# Interface mutations in a minibinder against a DUF222 protein

The target was a DUF222 domain-containing protein from Nocardiaceae. Its binding site was a largely helical surface, with hydrophobic patches bordered by charged residues and a short loop.

Target sequence: MTVYSTDLTGLLATIKDTLGHRVAPALTDGTARQELAAVLEQLDNLTQRIAWDQAALAQTCERTEALATRLGLAPAGDVHAGVDALRARRRDVSDVLRAAYRDGAPRAGLVESVLEFSETDVAEQISVGLRAGLPI

Starting binder sequence: DDDEDEEDFINSLKYFLYAMKYVLKSDDKELKKQLKKLAKKYKIKLKQFVKNYGGGRDKYKIFKKLVDMLEEEKDEEDILKLVDILIN

The 88-residue minibinder engaged this site mainly through helices 1 and 2, with some contact from helix 4. All structures and effects on binding were computational predictions, not measurements. Each trial mutated the working design, meaning the best binder up to that point.

## Helix 1 and the surface around target L97

Trial 1 made Y15A, removing a binder tyrosine that lay against target L67, R90, V93, S94, L97 and F117 and hydrogen-bonded to the R90 backbone. With this mutation, contact with the target was predicted to weaken. The variant could not be placed reliably on the target, which suggested that a methyl group was too small to anchor the helix there.

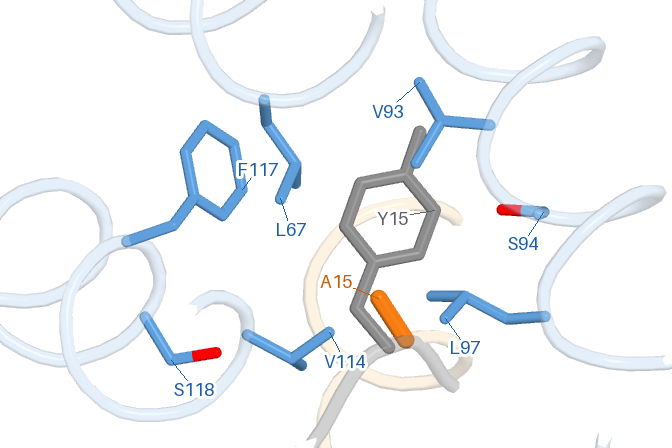
Y15A near target L67, V93, L97 and F117, with the old side chain gray, the new one orange and target residues blue. Each close-up shows one of several predicted models, with close polar atoms joined by dashes; the description keeps to bonds found in a majority of the models.

Trial 2 replaced the same broadly engaged tyrosine with valine. Y15V was predicted to render the binder less potent than the working design. Valine reached only target L97 and F117, and binder Y22 lost target G104. The short side chain probably left much of the hydrophobic patch uncovered.

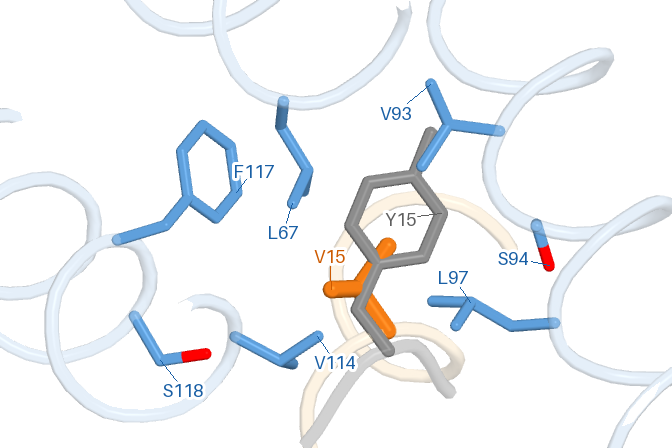
Y15V near target V93, L97 and F117.

Trial 3, Y18L, changed a binder tyrosine resting on target L97, R98 and Y101. It yielded a binder expected to grip less firmly. Leucine kept the same partners, but binder K14 came close to target R98, and repulsion between these positive charges may have contributed.

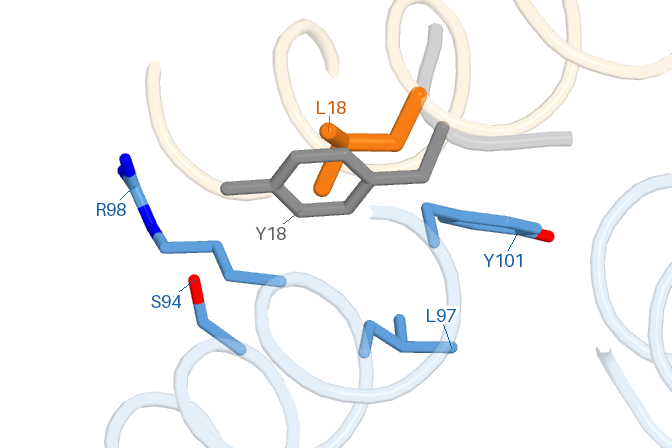
Y18L near target L97, R98 and Y101.

Trial 4, Y15I, returned to the tyrosine covering the patch around target V93 and F117. Against the working design, the predicted advantage went to the variant, and Y15I was carried forward. Isoleucine contacted target V93, S94, L97 and F117 without the backbone hydrogen bond. Target Y101 lost binder Y18 but gained a hydrogen bond from binder K25. Isoleucine's extra carbon plausibly filled the patch better than valine had, although the changes nearby may also have helped.

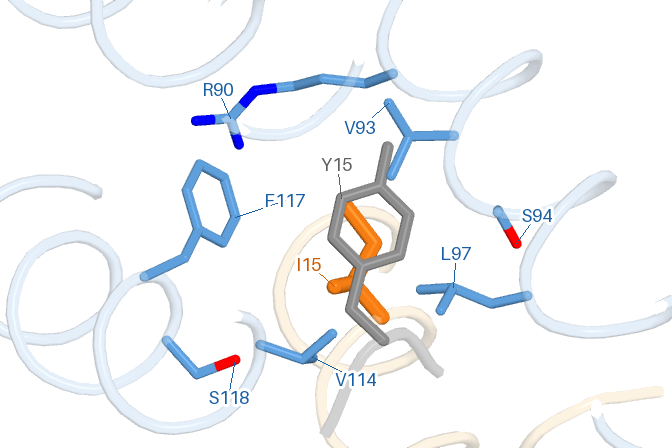
Y15I near target V93, S94, L97 and F117.

## Contacts at target S118 and R87

Trial 5 made Y42V in helix 2, where the tyrosine touched target S118 and V122 and hydrogen-bonded to the S118 backbone. Modelling suggested that the mutation greatly hindered recognition. Valine retained only V122, and binder L38 also lost target S118. The long ring and its hydroxyl probably bridged a gap that valine could not span.

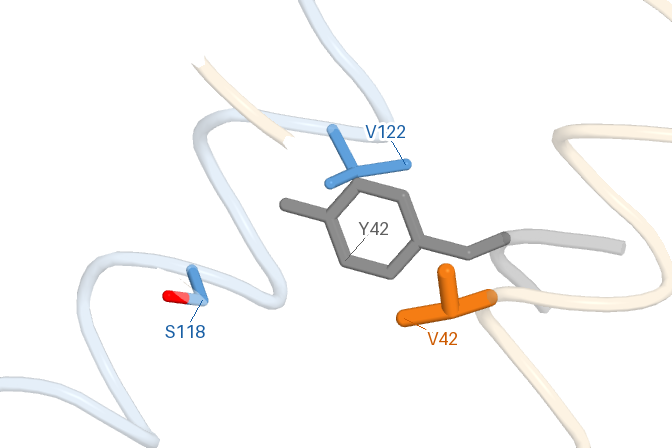
Y42V near target S118 and V122.

Trial 6, N11Q, lengthened a helix 1 residue that had no consistent partner on the target. With this change, contact was predicted to strengthen, and N11Q joined Y15I in the working design. Glutamine hydrogen-bonded to the backbone of target R87 and lay against R90, while binder I15 lost target S94. The added methylene likely brought the amide within reach of the target helix.

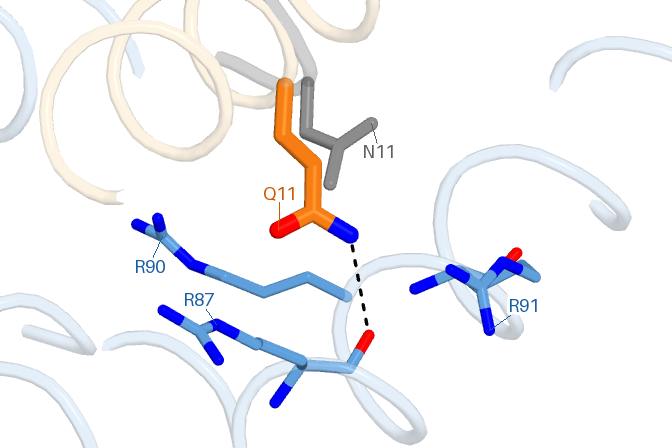
N11Q near target R87, R90 and R91.

## The edges at target R98 and I126

Trial 7, Y18H, replaced a tyrosine that by then touched target L97 and hydrogen-bonded to R98. The mutation was predicted to leave the binder about equally potent and was not adopted. Histidine contacted target S94, L97 and R98 without that hydrogen bond, while binder Y22 gained one to the backbone of target L97. The gains and losses may have balanced.

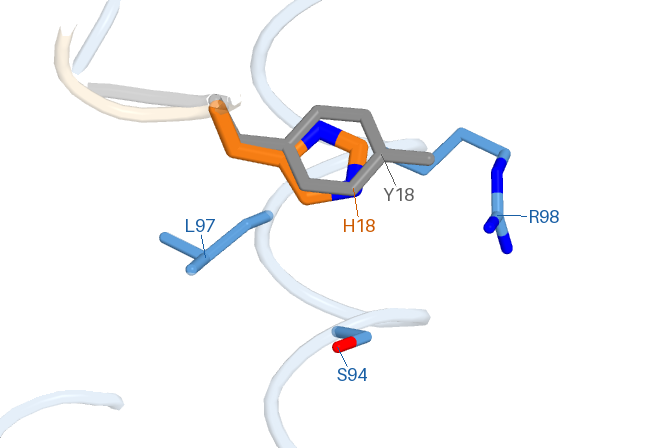
Y18H near target S94, L97 and R98.

Trial 8, N52A, trimmed a helix 2 asparagine that leaned on target L130. The resulting binder was expected to grip about as firmly, and the working design stood. Alanine made no lasting contact, implying that this peripheral interaction contributed little.

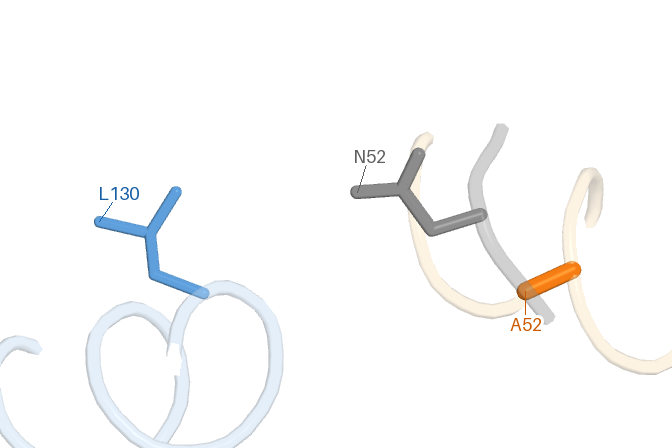
N52A near target L130.

Trial 9 made K45L, where the binder lysine lay along target V122 and I126. The computed comparison with the working design was roughly a tie, so lysine stayed. Leucine kept those partners and added target Q125, suggesting that the positive charge was dispensable and that extra contact here brought little benefit.

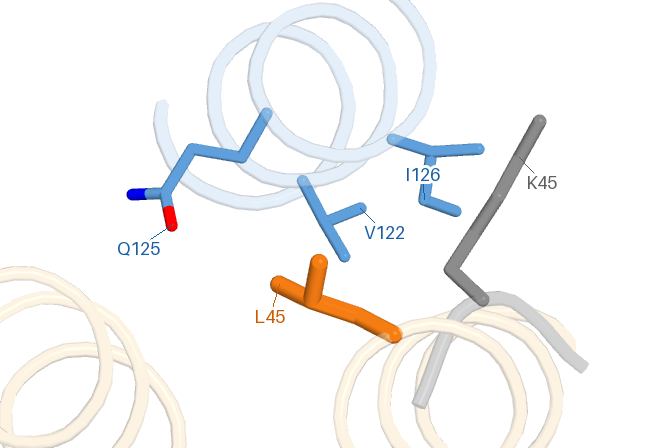
K45L near target V122, Q125 and I126.

Trial 10, K45I, exchanged the same lysine beside target V122 and I126 for isoleucine. Modelling indicated that this hindered recognition. Isoleucine touched the same residues as leucine had, but binder K41 gained contact with target I126 and lost its salt bridge to target E119. Branching close to the backbone may have disturbed that neighbouring charge pair.

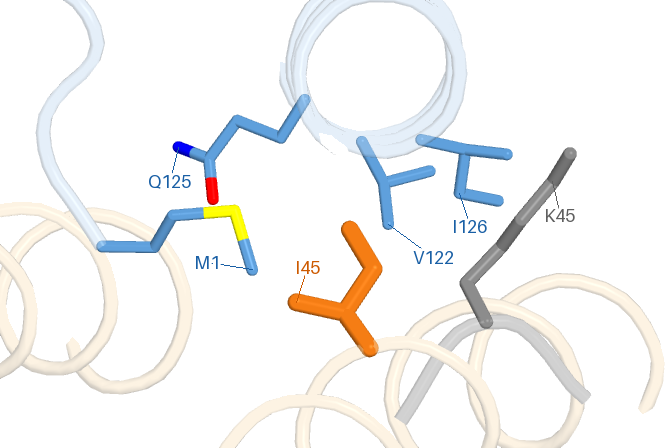
K45I near target V122, Q125 and I126.

Trial 11, Q48E, placed a negative charge where the binder glutamine only grazed target I126 and L130. Binding was predicted to persist essentially unchanged, and the mutation was not kept. Glutamate merely brushed I126, so the position was probably too marginal to matter. Elsewhere, the hydrogen bond from binder Q11 moved from the backbone of target R87 to that of R90.

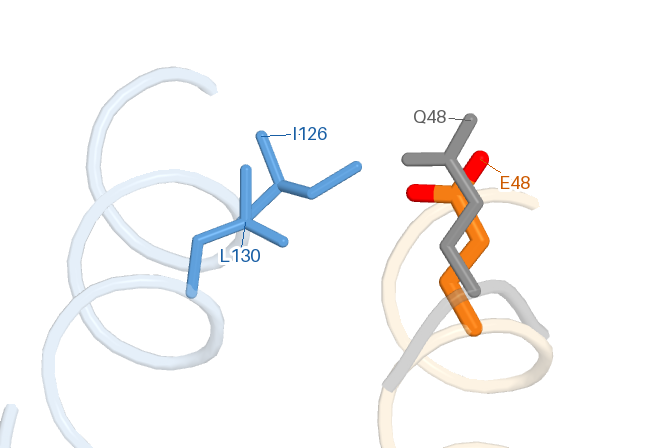
Q48E near target I126 and L130.

## The central face of helix 1

Trial 12, F16Q, put a polar side chain in place of a binder phenylalanine seated on target L115 and S118. It was predicted to render the binder far less potent. Glutamine lost L115, touched target S118 and V122, and hydrogen-bonded to D121. The binder shifted, its S12 lost the hydrogen bond to target D121, and its Q11 lost target R87 and R90. The nonpolar ring probably held helix 1 in register, a role the new hydrogen bond did not fill.

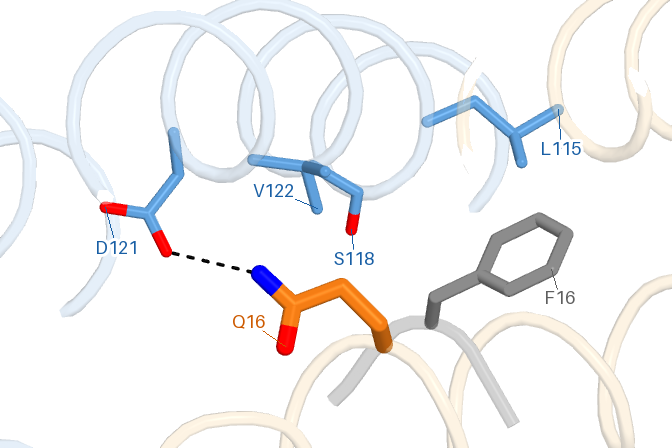
F16Q near target L115, S118, D121 and V122.

Trial 13, Y22W, enlarged a binder ring that contacted target A105, P106 and V111. It gave a binder expected to hold the target about as firmly, and tyrosine was retained. Tryptophan kept P106 and V111 and traded A105 for target A100 and Y101. The region around the loop apparently accommodated either aromatic residue.

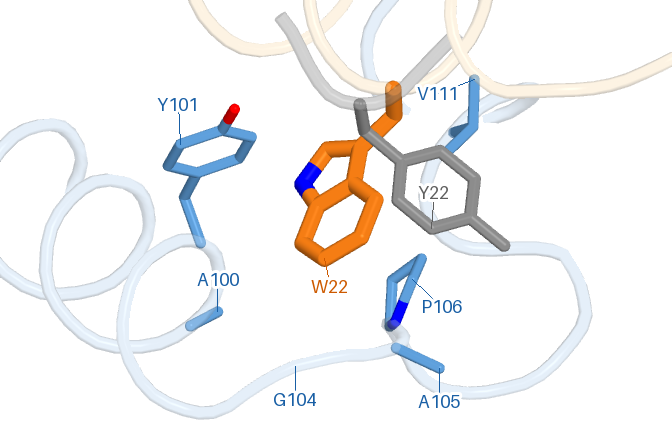
Y22W near target A100, Y101, P106 and V111.

Trial 14, I15L, swapped the binder isoleucine on target V93, L97 and F117 for its isomer. In predicted binding, the working design held a large advantage. Leucine contacted target V93, S94 and F117 but lost L97. Because the two side chains were equal in size, the result pointed to shape as decisive, although the modest change in contacts did not fully explain so large an effect.

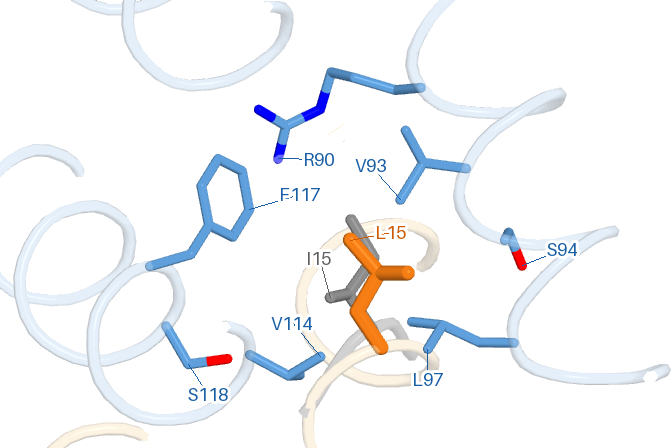
I15L near target V93, S94, L97 and F117.

## The flanks at target V122 and Y101

Trial 15, K45Y, introduced a ring in place of the binder lysine lying on target V122 and I126. Modelling suggested that it impaired recognition. Tyrosine reached target V122, Q125 and I126, just as the tolerated leucine had, and binder Y53 gained contact with target T2. These contacts offered no clear reason for the loss.

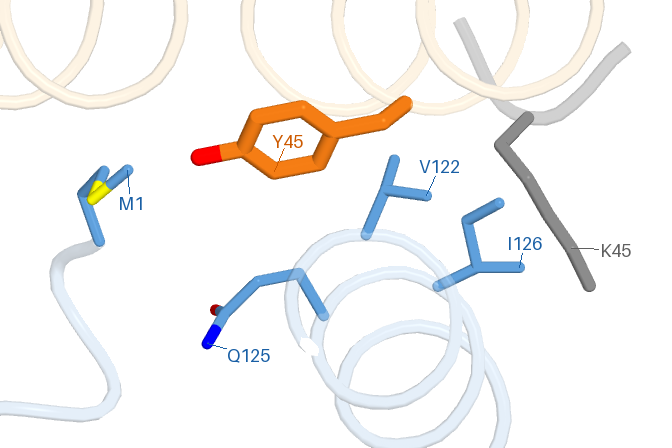
K45Y near target M1, V122, Q125 and I126.

Trial 16, K25G, removed a helix 1 side chain that rested against target Y101 and hydrogen-bonded to it. Contact with the target was expected to weaken. Glycine had no persistent partner, so losing Y101 was a likely cause, perhaps compounded by glycine's tendency to loosen helices.

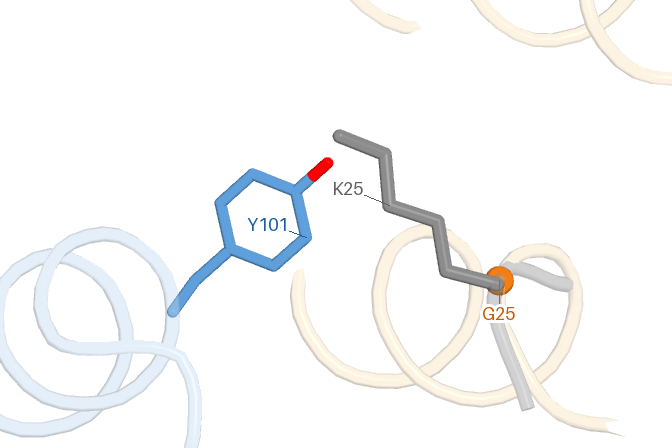
K25G near target Y101.

## Helix 1 beside target R98 and D121

Trial 17, Y18P, put proline in place of the binder tyrosine that touched target L97 and hydrogen-bonded to R98. The mutation was predicted to make the binder more potent and was carried forward. Proline sat against target L97 and Y101. Further along the helix, binder D8 and Q11 gained backbone-mediated hydrogen bonds with target R90, while binder A19 lost target V114 and binder Y22 lost target P106. Proline usually strains a helix, but here a small distortion may have seated helix 1 more favorably than tyrosine, leucine or histidine had.

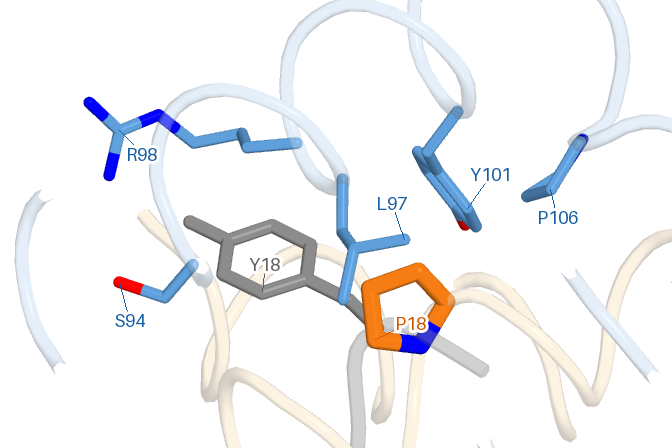
Y18P near target L97, R98 and Y101.

Trial 18, S12Y, enlarged a binder serine that hydrogen-bonded to target R90 and D121. It yielded a binder predicted to grip far less firmly. Tyrosine bonded to target S127 instead, and the binder moved, breaking the salt bridge from its E4 to target R87 and the hydrogen bond from its D8 to target R90. The ring was probably too bulky for the polar space that serine had occupied.

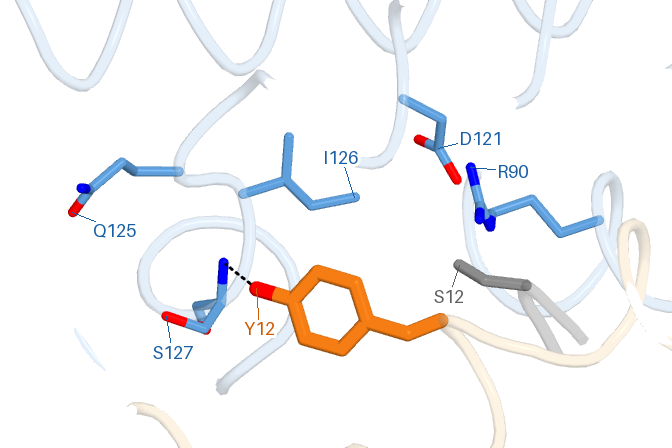
S12Y near target R90, D121 and S127.

## The interface as a whole

The best design combined N11Q/Y15I/Y18P. It was predicted to bind far better than the starting design, and its interface was modelled with confidence.

Final binder sequence: DDDEDEEDFIQSLKIFLPAMKYVLKSDDKELKKQLKKLAKKYKIKLKQFVKNYGGGRDKYKIFKKLVDMLEEEKDEEDILKLVDILIN

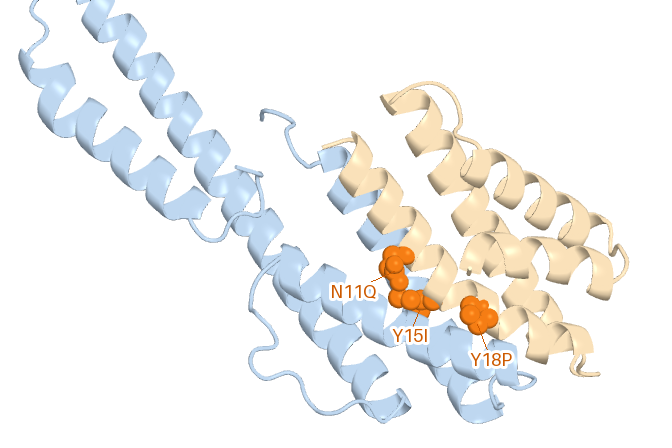
The final complex, with the target pale blue, the binder pale orange and the side chains changed by N11Q/Y15I/Y18P as orange spheres.

The predictions favored a closely fitted hydrophobic core. Binder position 15 did best with isoleucine against target V93, L97 and F117. Beside it, the aromatic binder residues F16, on target L115 and S118, and Y42, on target S118 and V122, each did far better than the replacement tried. Proline was preferred at binder position 18, though that preference may be specific to this helix.

Around the core, the predictions favored polar side chains of suitable reach: binder Q11 near target R90, the small S12 between target R90 and D121, and lysine over glycine at position 25. The final model also paired binder E4 and D8 with target R87, and binder K41 with target E119, although these positions were never mutated. Y22W, K45L, Q48E and N52A were tolerated without predicted gain.

The computed results argued against alanine, valine or leucine at binder position 15, glutamine at 16, a bulky ring at 12, a short side chain at 42, leucine at 18, and isoleucine or tyrosine at 45.